The target is the minor tail protein.

Target sequence: MPELTWSVAWEVAAPPVELLPAQPIPPTPPGDDADEAAAQQYSDDYAAYEVALDEAYHQTQTVLADEQWWSVTRLEFADEAEARTTLPAMVRANASSPYARNFRLETSPPRVWAPVS

Starting minibinder sequence: SQTIDEDLHEIKMQLYERIRRNPGRRRYSFTTSEGDRVEAVVLEERAPYSVFVKVVVNGETVYFHVFLLQPRR

Computed backbone of the complex, before any changes:
Amino acid sequence: MPELTWSVAWEVAAPPVELLPAQPIPPTPPGDDADEAAAQQYSDDYAAYEVALDEAYHQTQTVLADEQWWSVTRLEFADEAEARTTLPAMVRANASSPYARNFRLETSPPRVWAPVS
Amino acid sequence: SQTIDEDLHEIKMQLYERIRRNPGRRRYSFTTSEGDRVEAVVLEERAPYSVFVKVVVNGETVYFHVFLLQPRR
């Protein structure tokens, strides 16, 4: 007797790497003995880094708005219970990623044999 | 007492660092700062963007992408 296949399905993006912004590098904090000028310089550098992060985020979102980069992937499980337990854990574990979306439970329909003639 | 969700950020960061240092390696194990033993297996590589991992911590299994080309947040 054929069993239903239970899976979690989701979409993953793989845009061309050249379309993605360079990742900003965080500034190095000054040493414990840094004077006020060095501390101010770090503060200014960190603000600039946060602006660069925001710009990189928005550039990435623009790239990811193009549906051509998204494809469906699936992970099959032994049974319904395992798939149902795994789905919410996957959603939580991937919630911060802009490259994975639309996690859902899927089944394969029962196989139907029919005469050709 | 401690759920995988509480460790998740540390687990992702530690996997990120290990995966970047060890191209092609499929299995990783380590202990978190909270004392939780992590076992991870790479199920799929989507180089250079990400790897997809199965992670077991305290008998709980999670699956997630470790992204290699974005800032850590």

All structures and binding effects described here are computed predictions; none were measured.

The binder receives p.Tyr49Met and p.Phe64His, and the predicted outcome is a large decline in binding. In the starting design, which serves as the parent sequence, the binder's loop residue Tyr49 lies against target Ala14, Pro15, Val17 and Leu20 and hydrogen-bonds to the backbone of Pro15 and Val17. Binder Phe64, in strand 4, rests on target Ala93. Methionine lacks tyrosine's ring and hydroxyl, a plausible cost, but the mutant cannot be placed reliably on the target and the two effects cannot be separated. Neither mutation is kept.

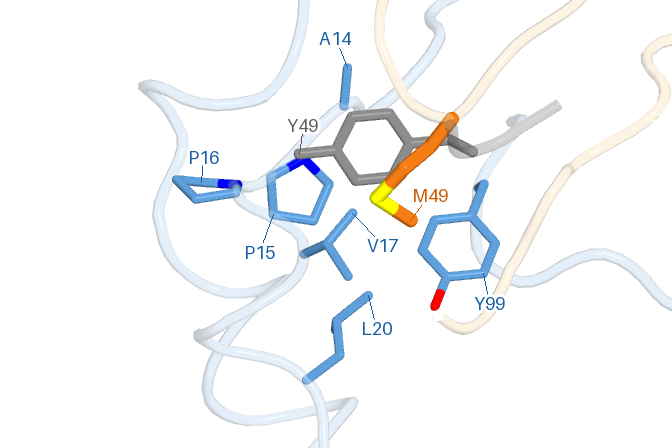
Binder p.Tyr49Met, with the old side chain in gray, the new one in orange, and target residues including Ala14, Pro15, Val17 and Leu20 in blue. Dashes in these pictures mark polar contacts in a single prediction; the text follows the consensus of the predictions, so the two can differ.

When p.Ser50Leu is assessed, the mutant is predicted to far outperform the parent sequence. Binder Ser50, in strand 3, has no consistent partner, while leucine just grazes target Val12, Ala13 and Tyr99. Its neighbours change too: binder Arg46 gains contact with target Ala14 and hydrogen bonds to Ser71 and Thr73. Meanwhile, binder Pro48 leaves target Val17, and binder Tyr49 gives up its packing against target Pro15 and its bond to the Val17 backbone. With so little direct contact, leucine may help mainly by changing how this region sits. The mutant becomes the parent sequence.

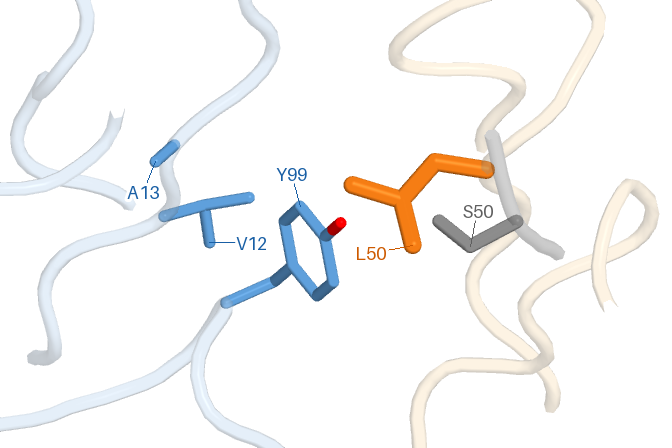
Binder p.Ser50Leu beside target Val12, Ala13 and Tyr99.

Next under evaluation is p.Phe64Ala, and the mutant is expected to bind about as tightly as the parent sequence. The phenylalanine ring rests on target Ala93, whereas alanine only brushes Ala93 and Asn94. Losing the ring with so little effect suggests that it contributes little here. Phe64 stays in the binder.

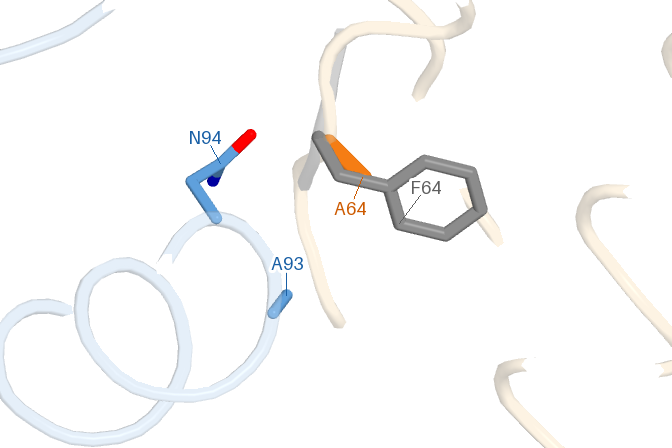
Binder p.Phe64Ala beside target Ala93 and Asn94.

After p.Gln70Arg, predicted affinity is on a par with that of the parent sequence. Gln70, in the binder's C-terminal loop, lies against target Gln23, while arginine finds no lasting partner. That glutamine contact appears dispensable, and the mutation is not carried forward.

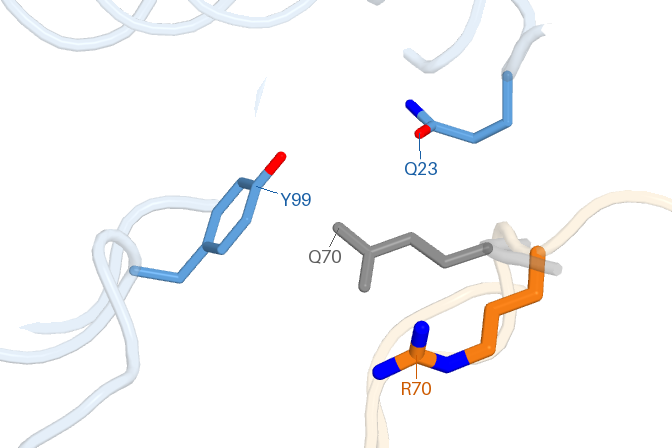
Binder p.Gln70Arg with target Gln23 and Tyr99.

Relative to the parent sequence, p.Glu44Arg together with p.His65Phe makes the modelled interaction much weaker. Binder Glu44, in strand 2, only skims target Thr73. Binder His65, in strand 4, is more involved: it hydrogen-bonds to target Trp10, sits against Val12 and bonds through its backbone to Asn94. Phenylalanine cannot replace a side-chain hydrogen bond, making it a reasonable suspect. However, the mutant yields no trustworthy bound structure, and the charge reversal could also matter. Both mutations are dropped.

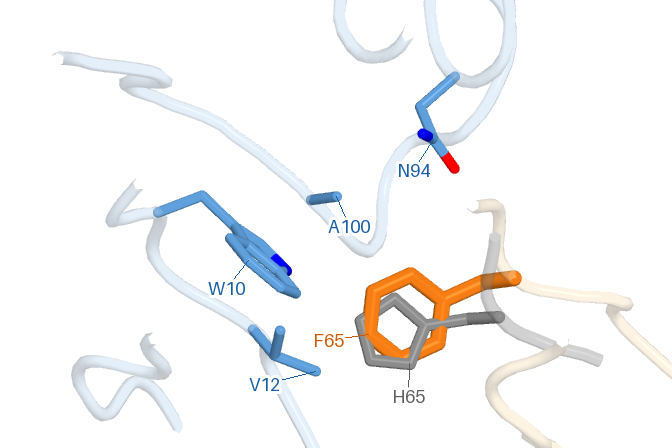
Binder p.His65Phe among target Trp10, Val12, Asn94 and Ala100.

For p.Leu8Phe against the parent sequence, the computed verdict is worse binding. Leu8, in the binder's first helix, nestles against target Ala93, and phenylalanine fails to maintain that contact. Both side chains are hydrophobic, so the difference probably lies in shape: a broad, rigid ring may not fit where branched leucine does. Leucine is retained.

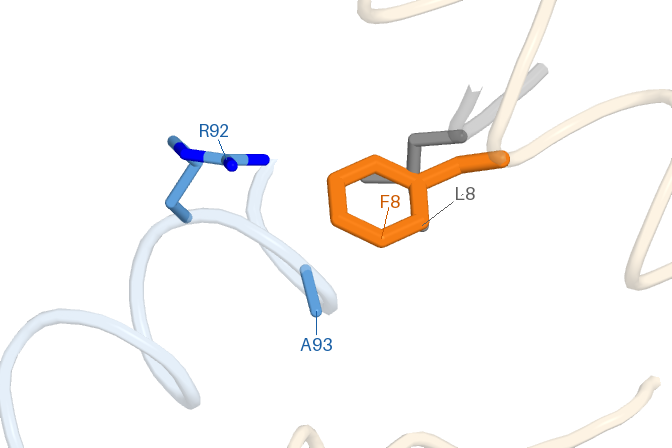
Binder p.Leu8Phe with target Arg92 and Ala93.

The binder is given p.Arg46His and p.Phe64Pro, and predicted binding declines sharply. Binder Arg46, in strand 2, lies across target Val12 and Ala14 and hydrogen-bonds to Ser71 and Thr73, while binder Phe64 meets target Ala93. No dependable arrangement emerges for the mutant. Histidine has less reach than arginine, and proline could distort strand 4 between binder Tyr63 and His65, whose backbones both bond to target Asn94. Since alanine is tolerated at position 64, any harm from proline probably involves the backbone, though this pair does not isolate it. The parent sequence stands.

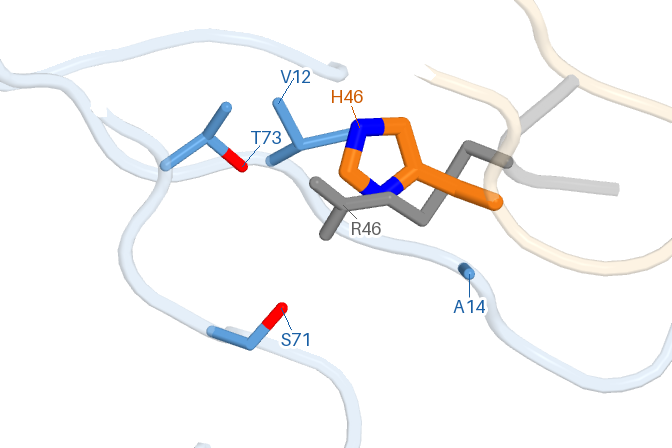
Binder p.Arg46His with target Val12, Ala14, Ser71 and Thr73.

On assessment, p.Lys12Leu is predicted to fall far short of the parent sequence. From the binder's first helix, Lys12 donates a hydrogen bond to the backbone of target Ala93. Leucine has no side-chain donor, and the mutant's position on the target becomes uncertain. The lysine may therefore help anchor the helix, and it is kept.

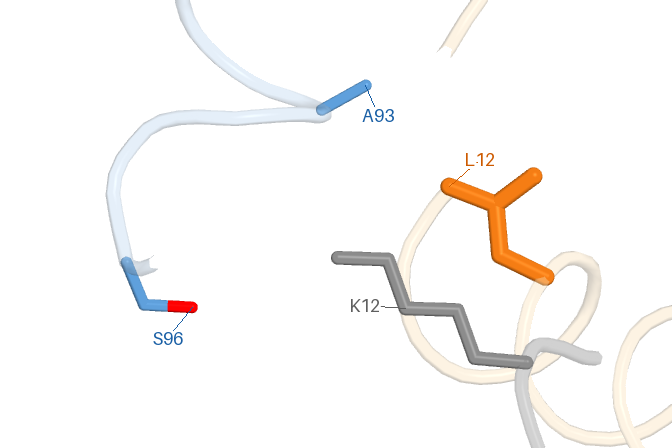
Binder p.Lys12Leu with target Ala93 and Ser96.

The mutation now being evaluated is p.Phe67Asp, which gives a tighter predicted binder than the parent sequence. Both the old and new side chains at this strand 4 position lie against target Tyr99. Elsewhere, binder Tyr49 gains contact with that same tyrosine, and binder Arg46 loses its bond to target Thr73. A small, charged residue may suit this spot or leave its neighbours more room, but the contacts do not settle the reason. Asp67 joins the parent sequence.

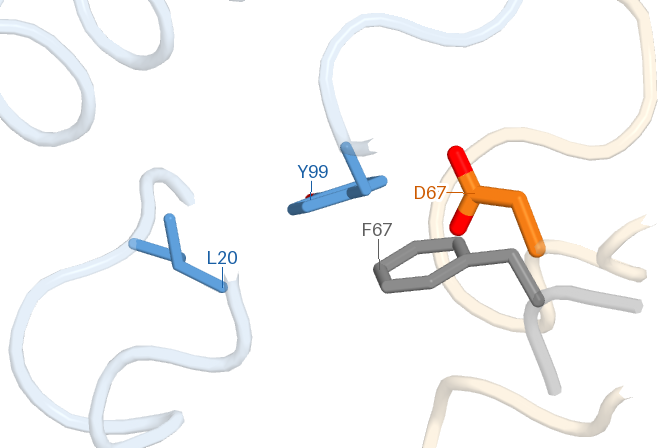
Binder p.Phe67Asp with target Leu20 and Tyr99.

After p.Gln70Asn, the binder is expected to show about the same affinity as the parent sequence. Binder Gln70 at this stage both leans on target Gln23 and makes a backbone hydrogen bond to it, while the shorter asparagine hardly reaches it. Binder Arg73 picks up contact with target Pro98. These changes may offset each other, or may all be minor. The mutation is not adopted.

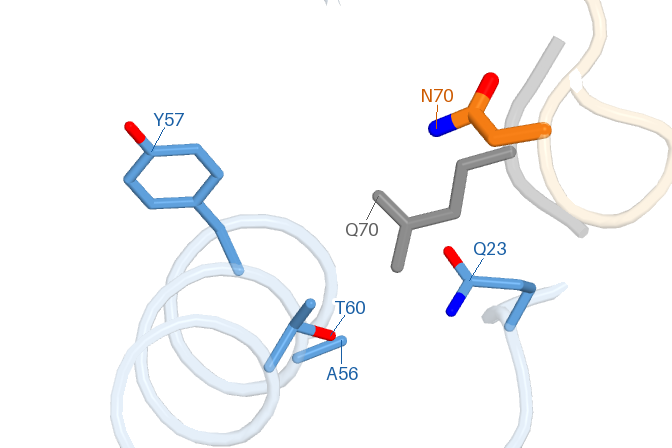
Binder p.Gln70Asn with target Gln23, Ala56, Tyr57 and Thr60.

Compared with the parent sequence, p.Ser1Tyr plus p.His65Asn weakens the predicted interaction. Binder position 1 has no persistent target contact as either residue. At binder position 65, asparagine preserves the backbone bond to target Asn94 but loses the hydrogen bond to Trp10 and the packing against Val12. Binder Arg46 also loses its bond to target Ser71. The contacts point toward the missing histidine, although neither mutation is tested alone. Both are set aside.

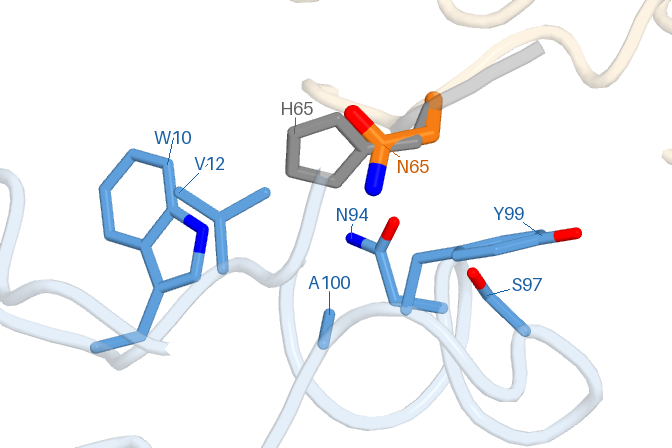
Binder p.His65Asn among target residues including Trp10, Val12 and Asn94.

For p.Gln70Leu with p.Arg72Pro against the parent sequence, the computed verdict is better binding. Binder position 70 leaves target Gln23 and, as leucine, settles against Ala56 and Tyr57 on a target helix. Binder position 72 trades a glancing contact with the target's own Tyr49 for one with Tyr57. Between them, binder Pro71 gains packing against target Leu53 and a backbone hydrogen bond to Tyr57. Farther away, binder Arg46 switches its bond from target Ser71 to Thr73. Leucine plausibly suits this nonpolar patch while proline stiffens the loop, but the credit belongs to the pair. Both enter the parent sequence.

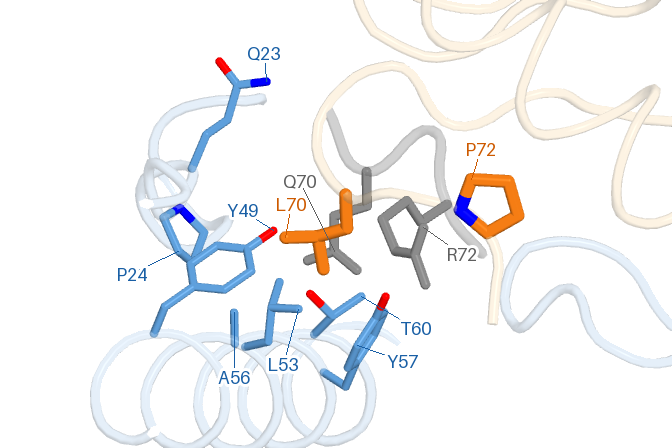
Binder p.Gln70Leu and p.Arg72Pro with target residues including Gln23, Leu53, Ala56 and Tyr57.

The mutation p.Asp67Ile is introduced, and the outcome is a decline in predicted binding. Isoleucine contacts target Tyr99 just as aspartate does, and binder Leu50 even gains contact with target Ala14, so lost contacts do not explain the result. Aspartate has now fared better than both phenylalanine and isoleucine, which suggests a preference for a small polar or negatively charged side chain. Asp67 remains in the binder.

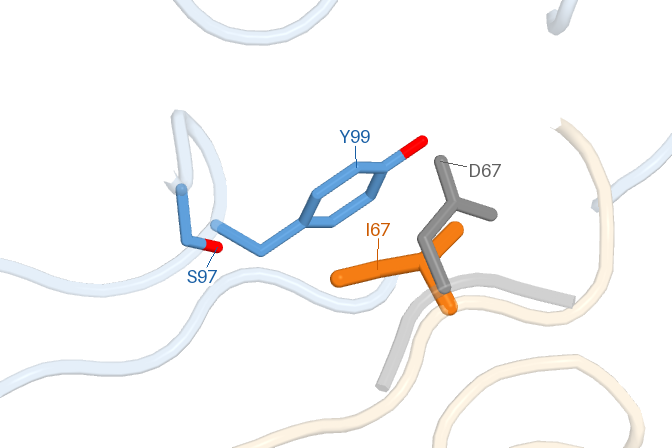
Binder p.Asp67Ile beside target Ser97 and Tyr99.

When p.Arg46Glu is assessed, the mutant is predicted to perform like the parent sequence. Glutamate stays against target Val12 but loses arginine's contact with Ala14 and its bond to Thr73, while binder His65 gains packing against target Trp10. Tolerance of a charge reversal implies that the positive charge is not essential here. The parent sequence is unchanged.

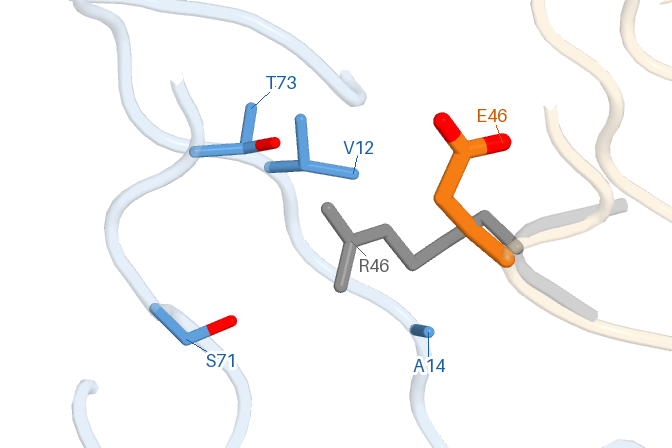
Binder p.Arg46Glu with target Val12, Ala14, Ser71 and Thr73.

Evaluation turns to p.Arg73Met, and the mutant is modelled as binding about as tightly as the parent sequence. At the binder's C-terminus, either residue rests against target Tyr57. Methionine probably stands in for the nonpolar stem of arginine, with the charged tip adding little. Arginine is retained.

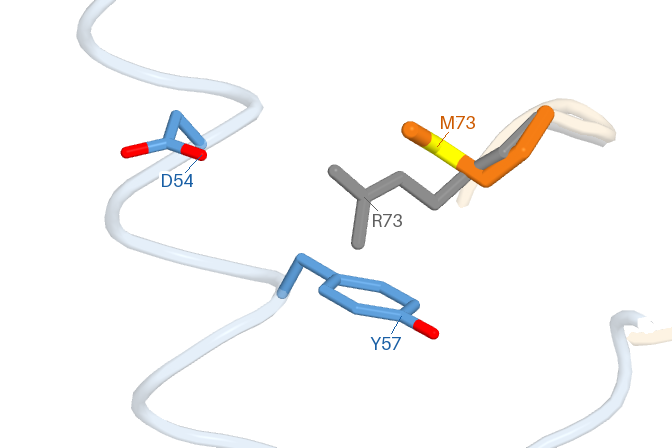
Binder p.Arg73Met with target Asp54 and Tyr57.

After p.Arg46Pro, computed affinity is about level with that of the parent sequence. Proline keeps the contact with target Val12 but not those with Ala14 and Thr73, and binder Tyr49 also loses touch with target Ala14. As with glutamate, arginine's hydrogen bonding appears dispensable. This hints that the earlier pairing of p.Arg46His with p.Phe64Pro suffers from its strand 4 proline, though histidine is never tested alone and the parent sequence has since changed. The mutation is not kept.

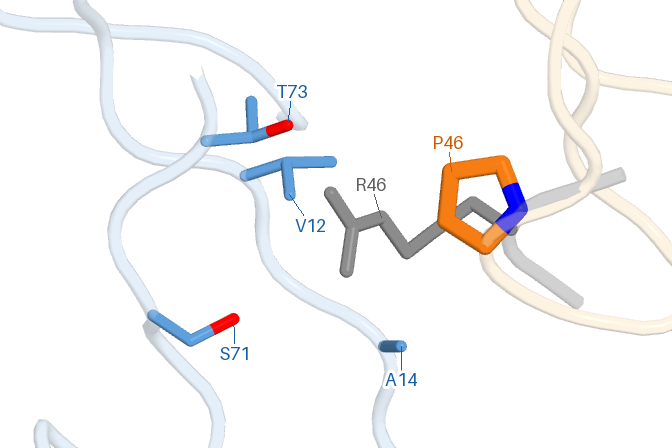
Binder p.Arg46Pro with target Val12, Ala14, Ser71 and Thr73.

The best design overall carries p.Ser50Leu, p.Phe67Asp, p.Gln70Leu and p.Arg72Pro. It is predicted to bind far better than the starting design, and its interface is modelled with confidence.

Final sequence: SQTIDEDLHEIKMQLYERIRRNPGRRRYSFTTSEGDRVEAVVLEERAPYLVFVKVVVNGETVYFHVDLLLPPR

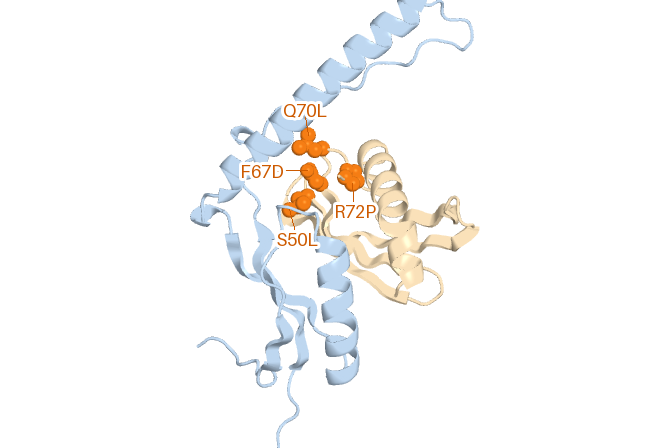
The whole final complex, with the target in pale blue, the binder in pale orange and the side chains that differ from the start as orange spheres.

The predictions favor a binder whose strand 4 makes backbone hydrogen bonds to target Asn94, with histidine at binder position 65 to engage target Trp10 and Val12. Nearby, the binder's aromatic Phe52 and Tyr63 cover a hydrophobic surface around target Leu75 and Met90, though neither is tested by mutation. On the binder's helix, the preferred residues are leucine at 8, against target Ala93, and lysine at 12, which in the final model bonds to the Ala93 backbone and to target Ser96.

The favored binder also keeps Tyr49 against the target stretch from Ala14 to Leu20, places leucine at 50, and offers aspartate at 67 to target Tyr99. Its tail does best with Leu70, Pro71 and Pro72 along the target helix bearing Leu53, Ala56 and Tyr57. Binder positions 46 and 73 appear permissive, and 64 accepts alanine.

The predictions argue against phenylalanine at binder position 8, removing the hydrogen-bond donor at 12, and bulky hydrophobic residues at 67. Replacing binder Tyr49 or His65, or putting proline at 64, also looks risky, although that evidence comes only from paired mutations.